Scientist: The target is a DUF1488 family protein from Burkholderiales: MQFEECTEGPFRIYAGAVEAPLGEGYIAALVVRRIDDGTPRGAETFRDESLACGYRWGTARDAQFYAMRRARQIINRELSTNP

The starting nanobody is: EVQLQASGGGFVQPGGSLRLSCAASGSILLLFGVGWFRQAPGKEREFVSAISFGSSSTSYYADSVKGRFTISRDNSKNTVYLQMNSLRAEDTATYYCAPWSSRYNGPFSGYWGQGTQVTVSS

This is the structural model for those sequences.
Amino acid sequence: MQFEECTEGPFRIYAGAVEAPLGEGYIAALVVRRIDDGTPRGAETFRDESLACGYRWGTARDAQFYAMRRARQIINRELSTNP
Amino acid sequence: EVQLQASGGGFVQPGGSLRLSCAASGSILLLFGVGWFRQAPGKEREFVSAISFGSSSTSYYADSVKGRFTISRDNSKNTVYLQMNSLRAEDTATYYCAPWSSRYNGPFSGYWGQGTQVTVSS
């Protein structure tokens, strides 16, 4: 199972699951960057390596799914304010 | 898609040296830290070393490798290196690299590639 790295419009999404300490599940992490003018780095729009206040999901897939859902909400909000 | 690829393993005599490489396509090494982990047959995967991301990167080492191993980062090549000196038989393992969270001191799940075998033969 791979780290979710994908492009949606002018955004690059990095969504993943971090193995929690002591084998206590998975923590959702997310970075979103805006890549409007093709620069390799873009501008970081969002970063949170402890989504949902550090909630522990039972599987890495569930944590990654939550992170991707959150990414889409962030992108939609960003497009509404900075088209 | 992004993959982390560990390489540089091999056979070496005790006291010898190897340099492992962890290369990524894309920007993943610019966004997260990188951790090295190893697993010998019949043992749990264990932390070896990590380097944080940021303007002031910090290097971390397991007690068993301090003074012998050095982690470094080359952002222009999107690669992290693990220089292993004074190798011992107990360093024999498959070595893996993964994006690493300094907040939780843990790897991101699902980034374990094939790994690279290090064998230290007496």

Numbering straight along each chain, how does the nanobody sit?

Colleague: The structures and binding effects here are all computational predictions, with no experimental measurements behind them. CDR3 runs alongside a target strand, with binder Pro107 and Ser109 making backbone hydrogen bonds to target Glu19 and Ala17. Binder Phe108 lies across target Phe3, Gly16, Val18 and Ala29, while CDR1 covers the target's Phe3, Tyr14, Val31 and Arg33. From the framework, Arg45 forms a salt bridge with target Glu19.

Scientist: What happens in the first round, with R103S+G110K?

Colleague: Computed binding goes down. In CDR3, Arg103 rests against target Ser50, and Gly110 just grazes target Met1 and Gln2. The variant cannot be placed reliably, so its contacts are unknown and neither mutation can be singled out. The starting design remains the incumbent, our best so far.

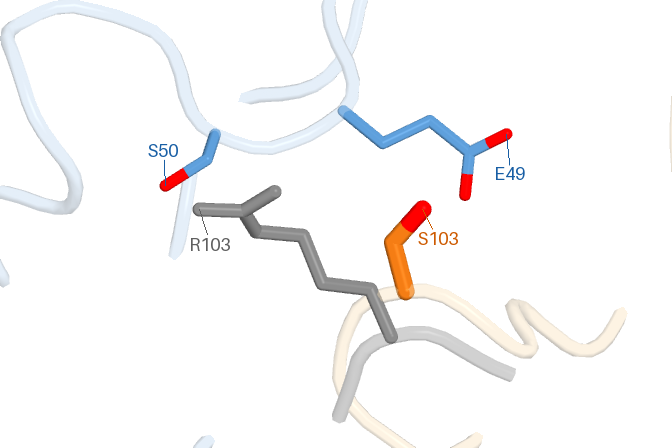
R103S near target Glu49 and Ser50, overlaid on the earlier pose, with the old side chain gray, the new one orange and target residues blue. Throughout, dashed lines are the polar contacts of just the one model drawn; the description keeps to bonds found in a majority of the models.

Scientist: How about I28L+Y104K?

Colleague: The pair is predicted to impair binding. CDR1's Ile28 touches target Phe3, while CDR3's Tyr104 lies against target Pro21, Ile27 and Ser50, hydrogen-bonding to that serine. The new pose is uncertain. A flexible, charged lysine may be a poor substitute for the ring, though the leucine could also contribute.

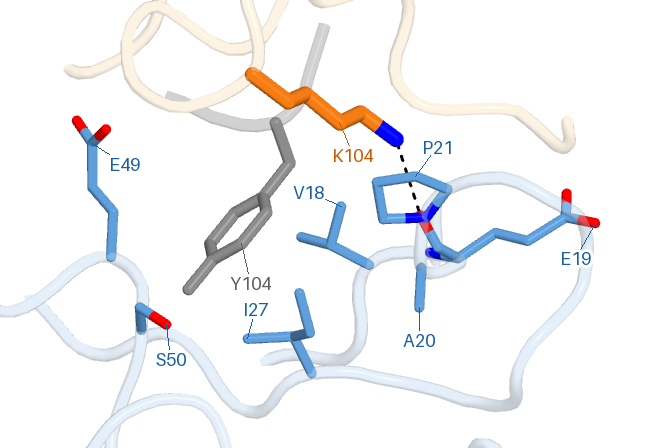
Y104K with target Pro21, Ile27 and Ser50.

Scientist: What does S27R+Y111F do?

Colleague: Computed binding goes up sharply, making this the incumbent. In CDR1, position 27 trades contact with target Tyr14 for contact with target Arg41, despite the shared positive charge. In CDR3, Phe111 meets target Phe3 just as the tyrosine did, and neighbouring framework Trp112 gains a hydrogen bond to target Glu19. That bond may help, but the contacts don't fully explain so large a gain or show which mutation supplies it.

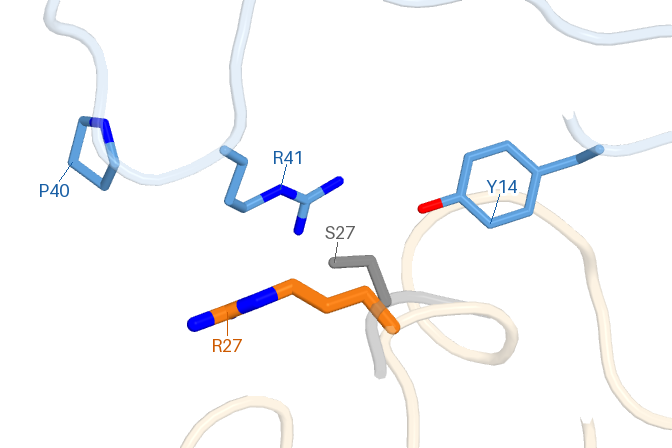
S27R with target Tyr14, Pro40 and Arg41.

Scientist: And P107M, in CDR3?

Colleague: Predicted binding is reduced. Methionine keeps the backbone hydrogen bond to target Glu19 but loses proline's snug contact with it, and binder Trp112 loses its bond to the same glutamate. Proline's rigid ring may hold this stretch in a shape that fits the target.

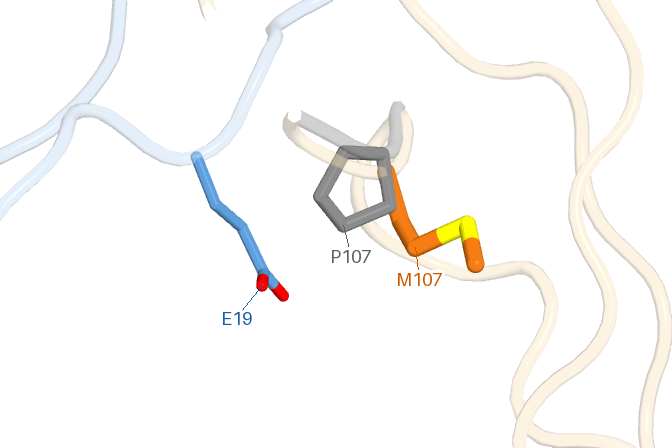
P107M beside target Glu19.

Scientist: Where does L31F+F108P take us?

Colleague: It is predicted to bind far worse, and no dependable pose emerges. CDR1's Leu31 contacts target Tyr14 and Arg33, while CDR3's Phe108 spans target Phe3, Gly16, Ala17, Val18 and Ala29. Proline could hardly cover that patch and might distort the adjacent backbone pairing, although this round alone cannot separate the mutations.

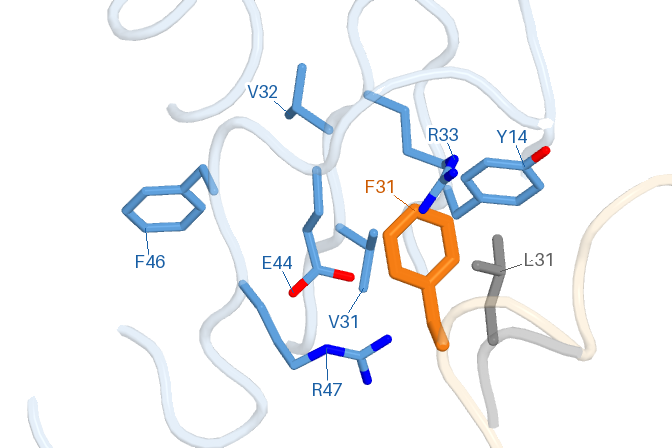
L31F overlaid on the earlier pose, near target Tyr14, Arg33 and Arg47.

Scientist: What about R27V+L30Y, both in CDR1?

Colleague: Computed binding goes down steeply. Val27 leaves target Arg41 for target Phe3 and Tyr14. Tyr30 keeps leucine's contact with Arg41, adding a hydrogen bond to it and a backbone bond to target Arg47. Elsewhere, binder Val2 loses target Glu5, binder Leu31 loses target Arg33, and the salt bridge from binder Arg45 disappears. The local gains seem to cost fit across the wider interface.

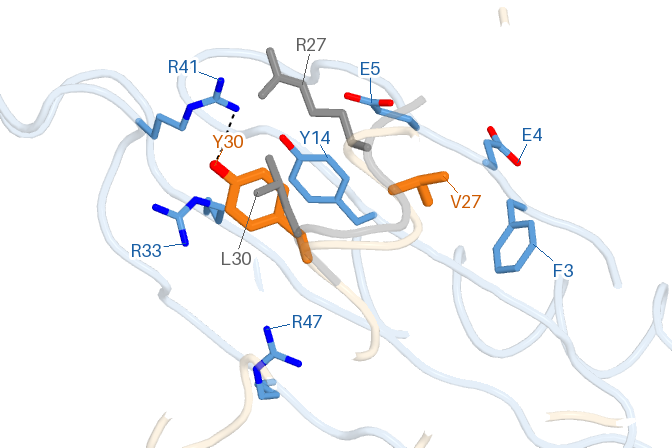
R27V+L30Y with target Phe3, Tyr14, Arg41 and Arg47, the old binder overlaid on the new pose.

Scientist: How does Y104F+S109R fare?

Colleague: Predicted binding is greatly reduced, with the placement left in doubt. Phenylalanine lacks the hydroxyl that Tyr104 offers near target Ser50. Ser109 pairs its backbone with target Ala17 and sits against target Tyr26, where arginine may be too bulky. Either mutation could be responsible.

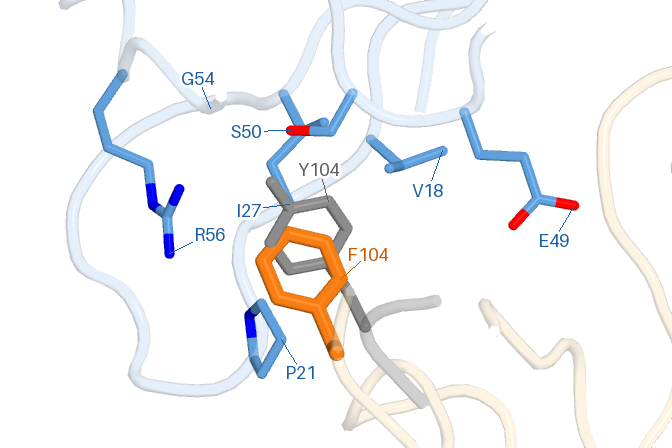
Y104F with target Pro21, Ile27 and Ser50.

Scientist: And I28W+F53E?

Colleague: That variant is predicted to bind worse. Trp28 touches target Phe3, as isoleucine did. In CDR2, Phe53 leans on target Arg47, whereas Glu53 loses that contact and sits close to target Glu49. Repulsion between the glutamates is a plausible cause, though the larger tryptophan may matter too.

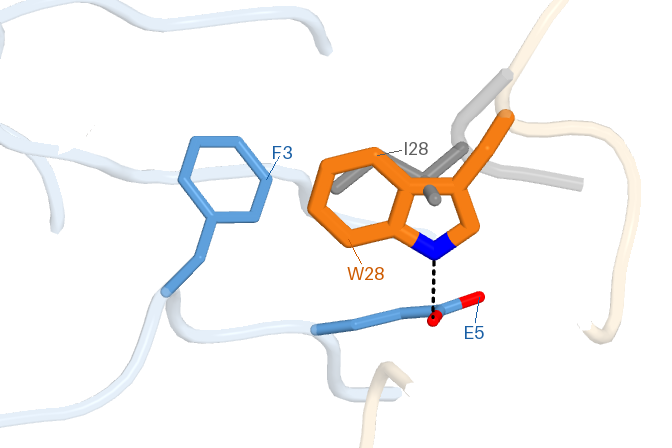
I28W with target Phe3 and Glu5.

Scientist: What comes of S101H?

Colleague: It is predicted to impair binding severely. CDR3's Ser101 nestles against target Val18 and hydrogen-bonds to target Glu49. The histidine variant has no trustworthy pose, so crowding is only an inference, but a ring may not fit where serine does.

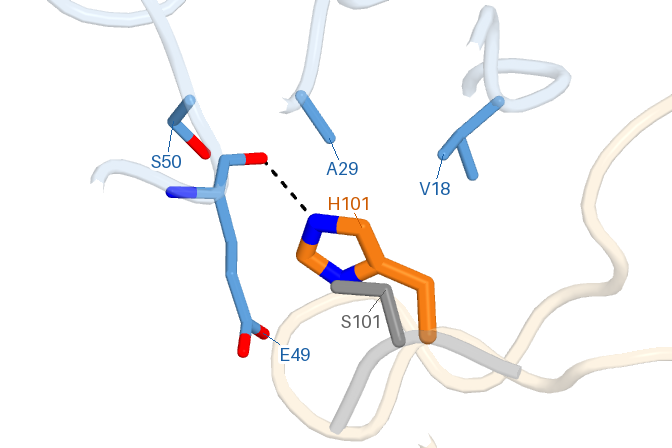
S101H with target Val18, Ala29, Glu49 and Ser50.

Scientist: What does L31F do by itself?

Colleague: Predicted binding is improved, and it becomes the incumbent. Phe31 retains leucine's contacts with target Tyr14 and Arg33 and the backbone hydrogen bond to target Arg47. A flat aromatic ring may fit better against tyrosine and arginine, even though binder Arg27 stops touching target Arg41 and binder Phe32 stops touching target Glu49. This points to F108P as the likely problem in the earlier pair.

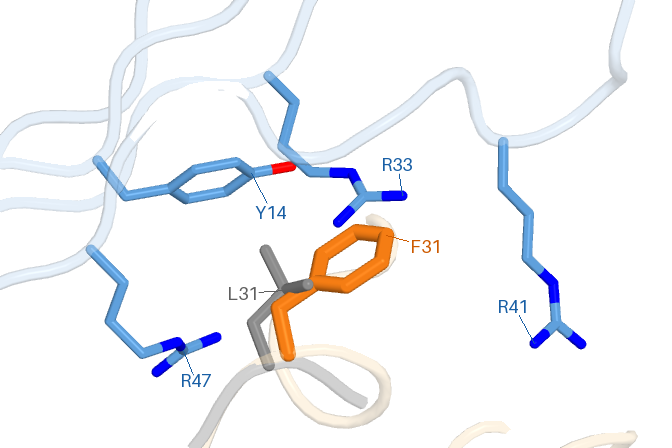
L31F with target Tyr14, Arg33 and Arg47.

Scientist: And R103S alone?

Colleague: Computed binding goes down. Arg103 only brushes target Ser50, and serine only brushes target Glu49, while binder Gly110 loses a backbone hydrogen bond to target Gln2. Such faint local contacts explain little. Arginine may support the loop's shape or offer a favorable charge near Glu49.

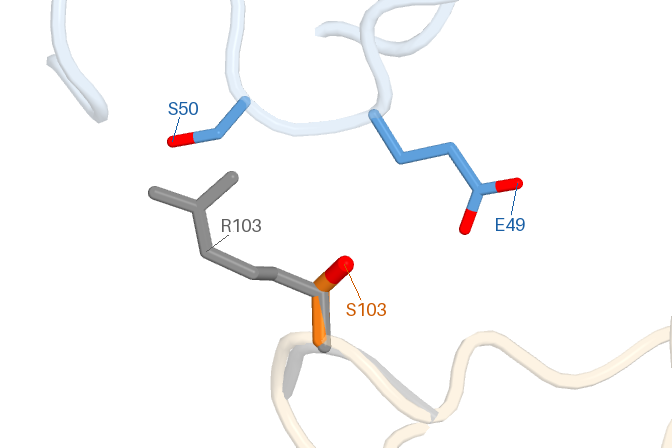
R103S near target Glu49 and Ser50.

Scientist: What is the result for F32W+P107S?

Colleague: Together they are predicted to bind much worse. CDR1's Trp32 keeps phenylalanine's contacts with target Phe3, Tyr14 and Val31 and adds the target's Ala29, Leu30 and Glu49. Binder Glu1 also reaches target Met1. However, Ser107 retains only the backbone bond to target Glu19, and binder Ser109 and Gly110 lose their hydrogen bonds to target Gln2. The extra contacts apparently fail to offset a looser CDR3.

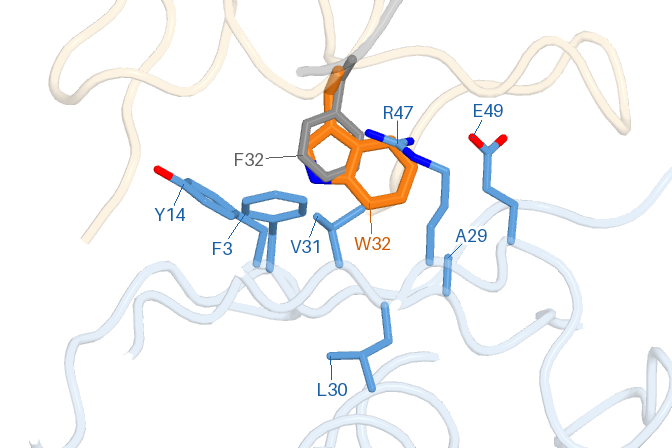
F32W with target Phe3, Tyr14, Ala29, Val31 and Glu49.

Scientist: How about P107W?

Colleague: Predicted binding is heavily reduced. Tryptophan gives up both the close contact and the backbone bond with target Glu19, and merely skims target Pro21. Binder Val2 loses target Phe3, and both bonds to target Gln2 vanish. The substitution seems to unseat the loop.

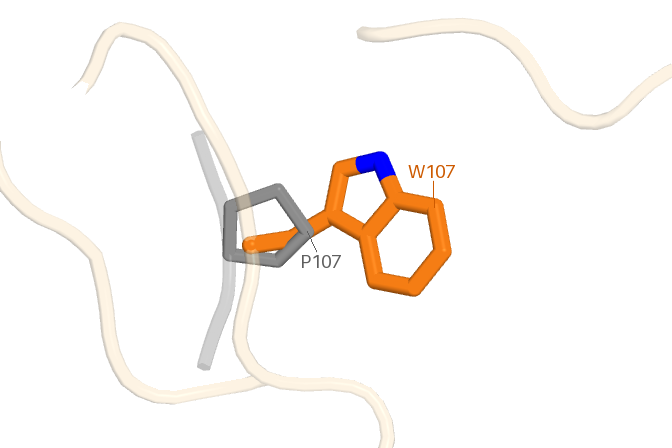
P107W, with the old binder overlaid on the new pose and no target residue near enough to draw.

Scientist: What happens with F108Y+S109A?

Colleague: The pair is predicted to improve binding and becomes the incumbent. Tyr108 covers the same target patch of Phe3, Gly16, Val18 and Ala29, and adds a hydrogen bond to target Glu49, while binder Ser101 loses its own. Ala109 keeps the backbone pairing with target Ala17 and the contact with target Tyr26, now touching target Gln2 without hydrogen-bonding. Tyrosine may suit a hydrophobic patch with an acidic rim, but the credit belongs to the pair.

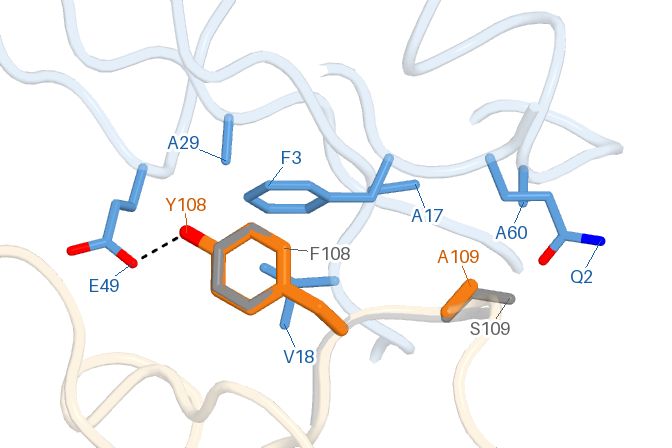
F108Y+S109A with target Gln2, Phe3, Ala17, Val18, Ala29 and Glu49.

Scientist: And Y104M+Y108R?

Colleague: Computed binding goes down a long way, and the pose becomes unreliable. Both tyrosines combine broad contact with a hydrogen bond, Tyr104 to target Ser50 and Tyr108 to target Glu49. Methionine cannot replace that polar link, and arginine may suit the hydrophobic patch poorly. Their separate effects are unknown.

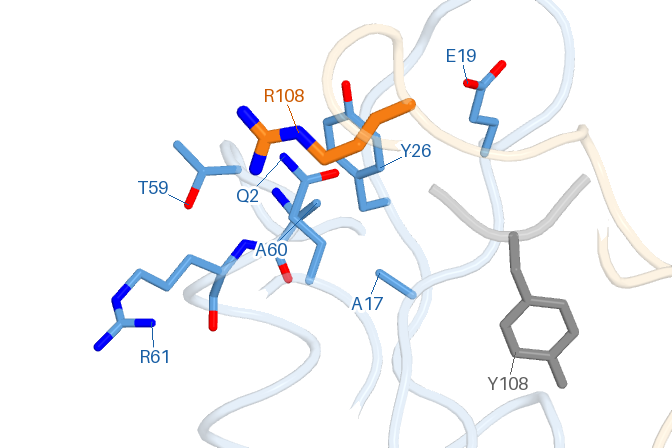
Y108R overlaid on the earlier pose, near target Ala17, Glu19, Tyr26 and Arg61.

Scientist: What does F53W do?

Colleague: It is predicted to bind far worse. Phe53 rests on target Arg47, and although tryptophan often stacks well with arginine, this variant has no well-defined placement. The larger ring may not fit, but the contacts cannot settle that.

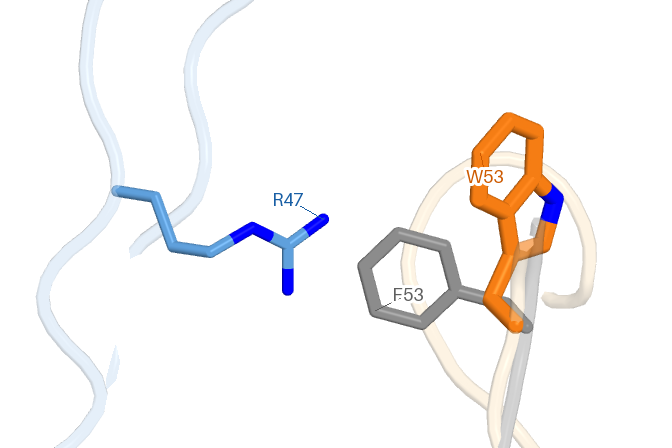
F53W overlaid on the earlier pose, beside target Arg47.

Scientist: What about P107S on its own?

Colleague: Predicted binding is sharply reduced, with no convincing pose. Proline's contact and backbone bond with target Glu19 can no longer be assumed. Small, flexible and bulky replacements all fall short, suggesting that proline's shape and rigidity matter. The serine could also account for the earlier loss with F32W, whose own effect stays unknown.

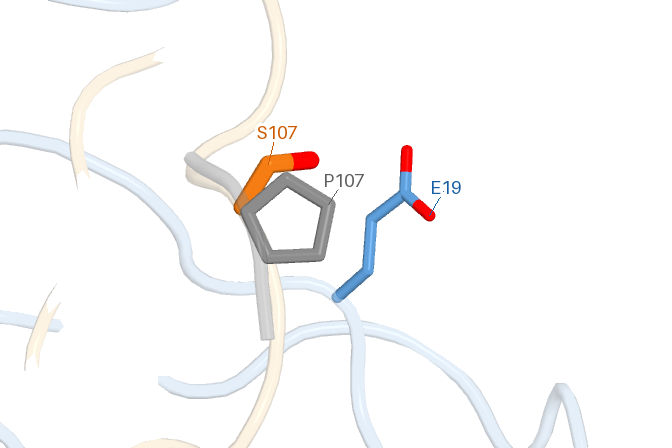
P107S overlaid on the earlier pose, beside target Glu19.

Scientist: And G110K alone?

Colleague: It is predicted to impair binding greatly. Gly110 hardly contacts target Gln2, yet with lysine the binder cannot be positioned with confidence. Glycine may allow a backbone shape or a close approach that a long side chain prevents.

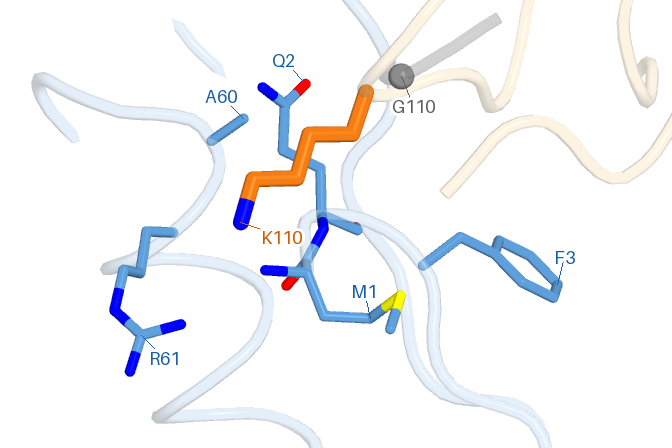
G110K overlaid on the earlier pose, near target Met1, Gln2, Phe3 and Arg61.

Scientist: Which design comes out best overall?

Colleague: The incumbent, carrying S27R+L31F+F108Y+S109A+Y111F. It is predicted to bind far better than the start, with a confidently modelled interface. Its sequence is: EVQLQASGGGFVQPGGSLRLSCAASGRILLFFGVGWFRQAPGKEREFVSAISFGSSSTSYYADSVKGRFTISRDNSKNTVYLQMNSLRAEDTATYYCAPWSSRYNGPYAGFWGQGTQVTVSS

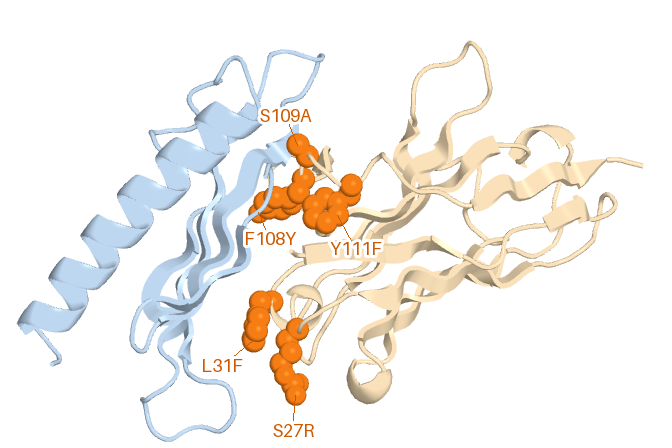
The final complex, with the target pale blue, the binder pale orange and side chains that differ from the start as orange spheres.

Scientist: So what does this target want from a binder?

Colleague: The predictions favor a CDR3 that pairs its backbone with target Ala17 and Glu19, using proline at 107, a small residue at 109 and glycine at 110. Binder Arg45 and Trp112 add polar links to Glu19. They favor tyrosines at binder positions 104 and 108, covering hydrophobic surface while hydrogen-bonding to target Ser50 and Glu49, with serine at 101 and arginine at 103.

Beyond that, they favor hydrophobic binder residues at 28, 32 and 111 around target Phe3, and phenylalanines at 31, against target Tyr14 and Arg33, and at 53, against target Arg47. Binder Arg27 belongs in the preferred design, though its own contribution is unresolved. They argue against replacing binder Pro107, enlarging positions 53, 101 or 110 and, less certainly, removing the CDR3 rings or putting negative charge near target Glu49.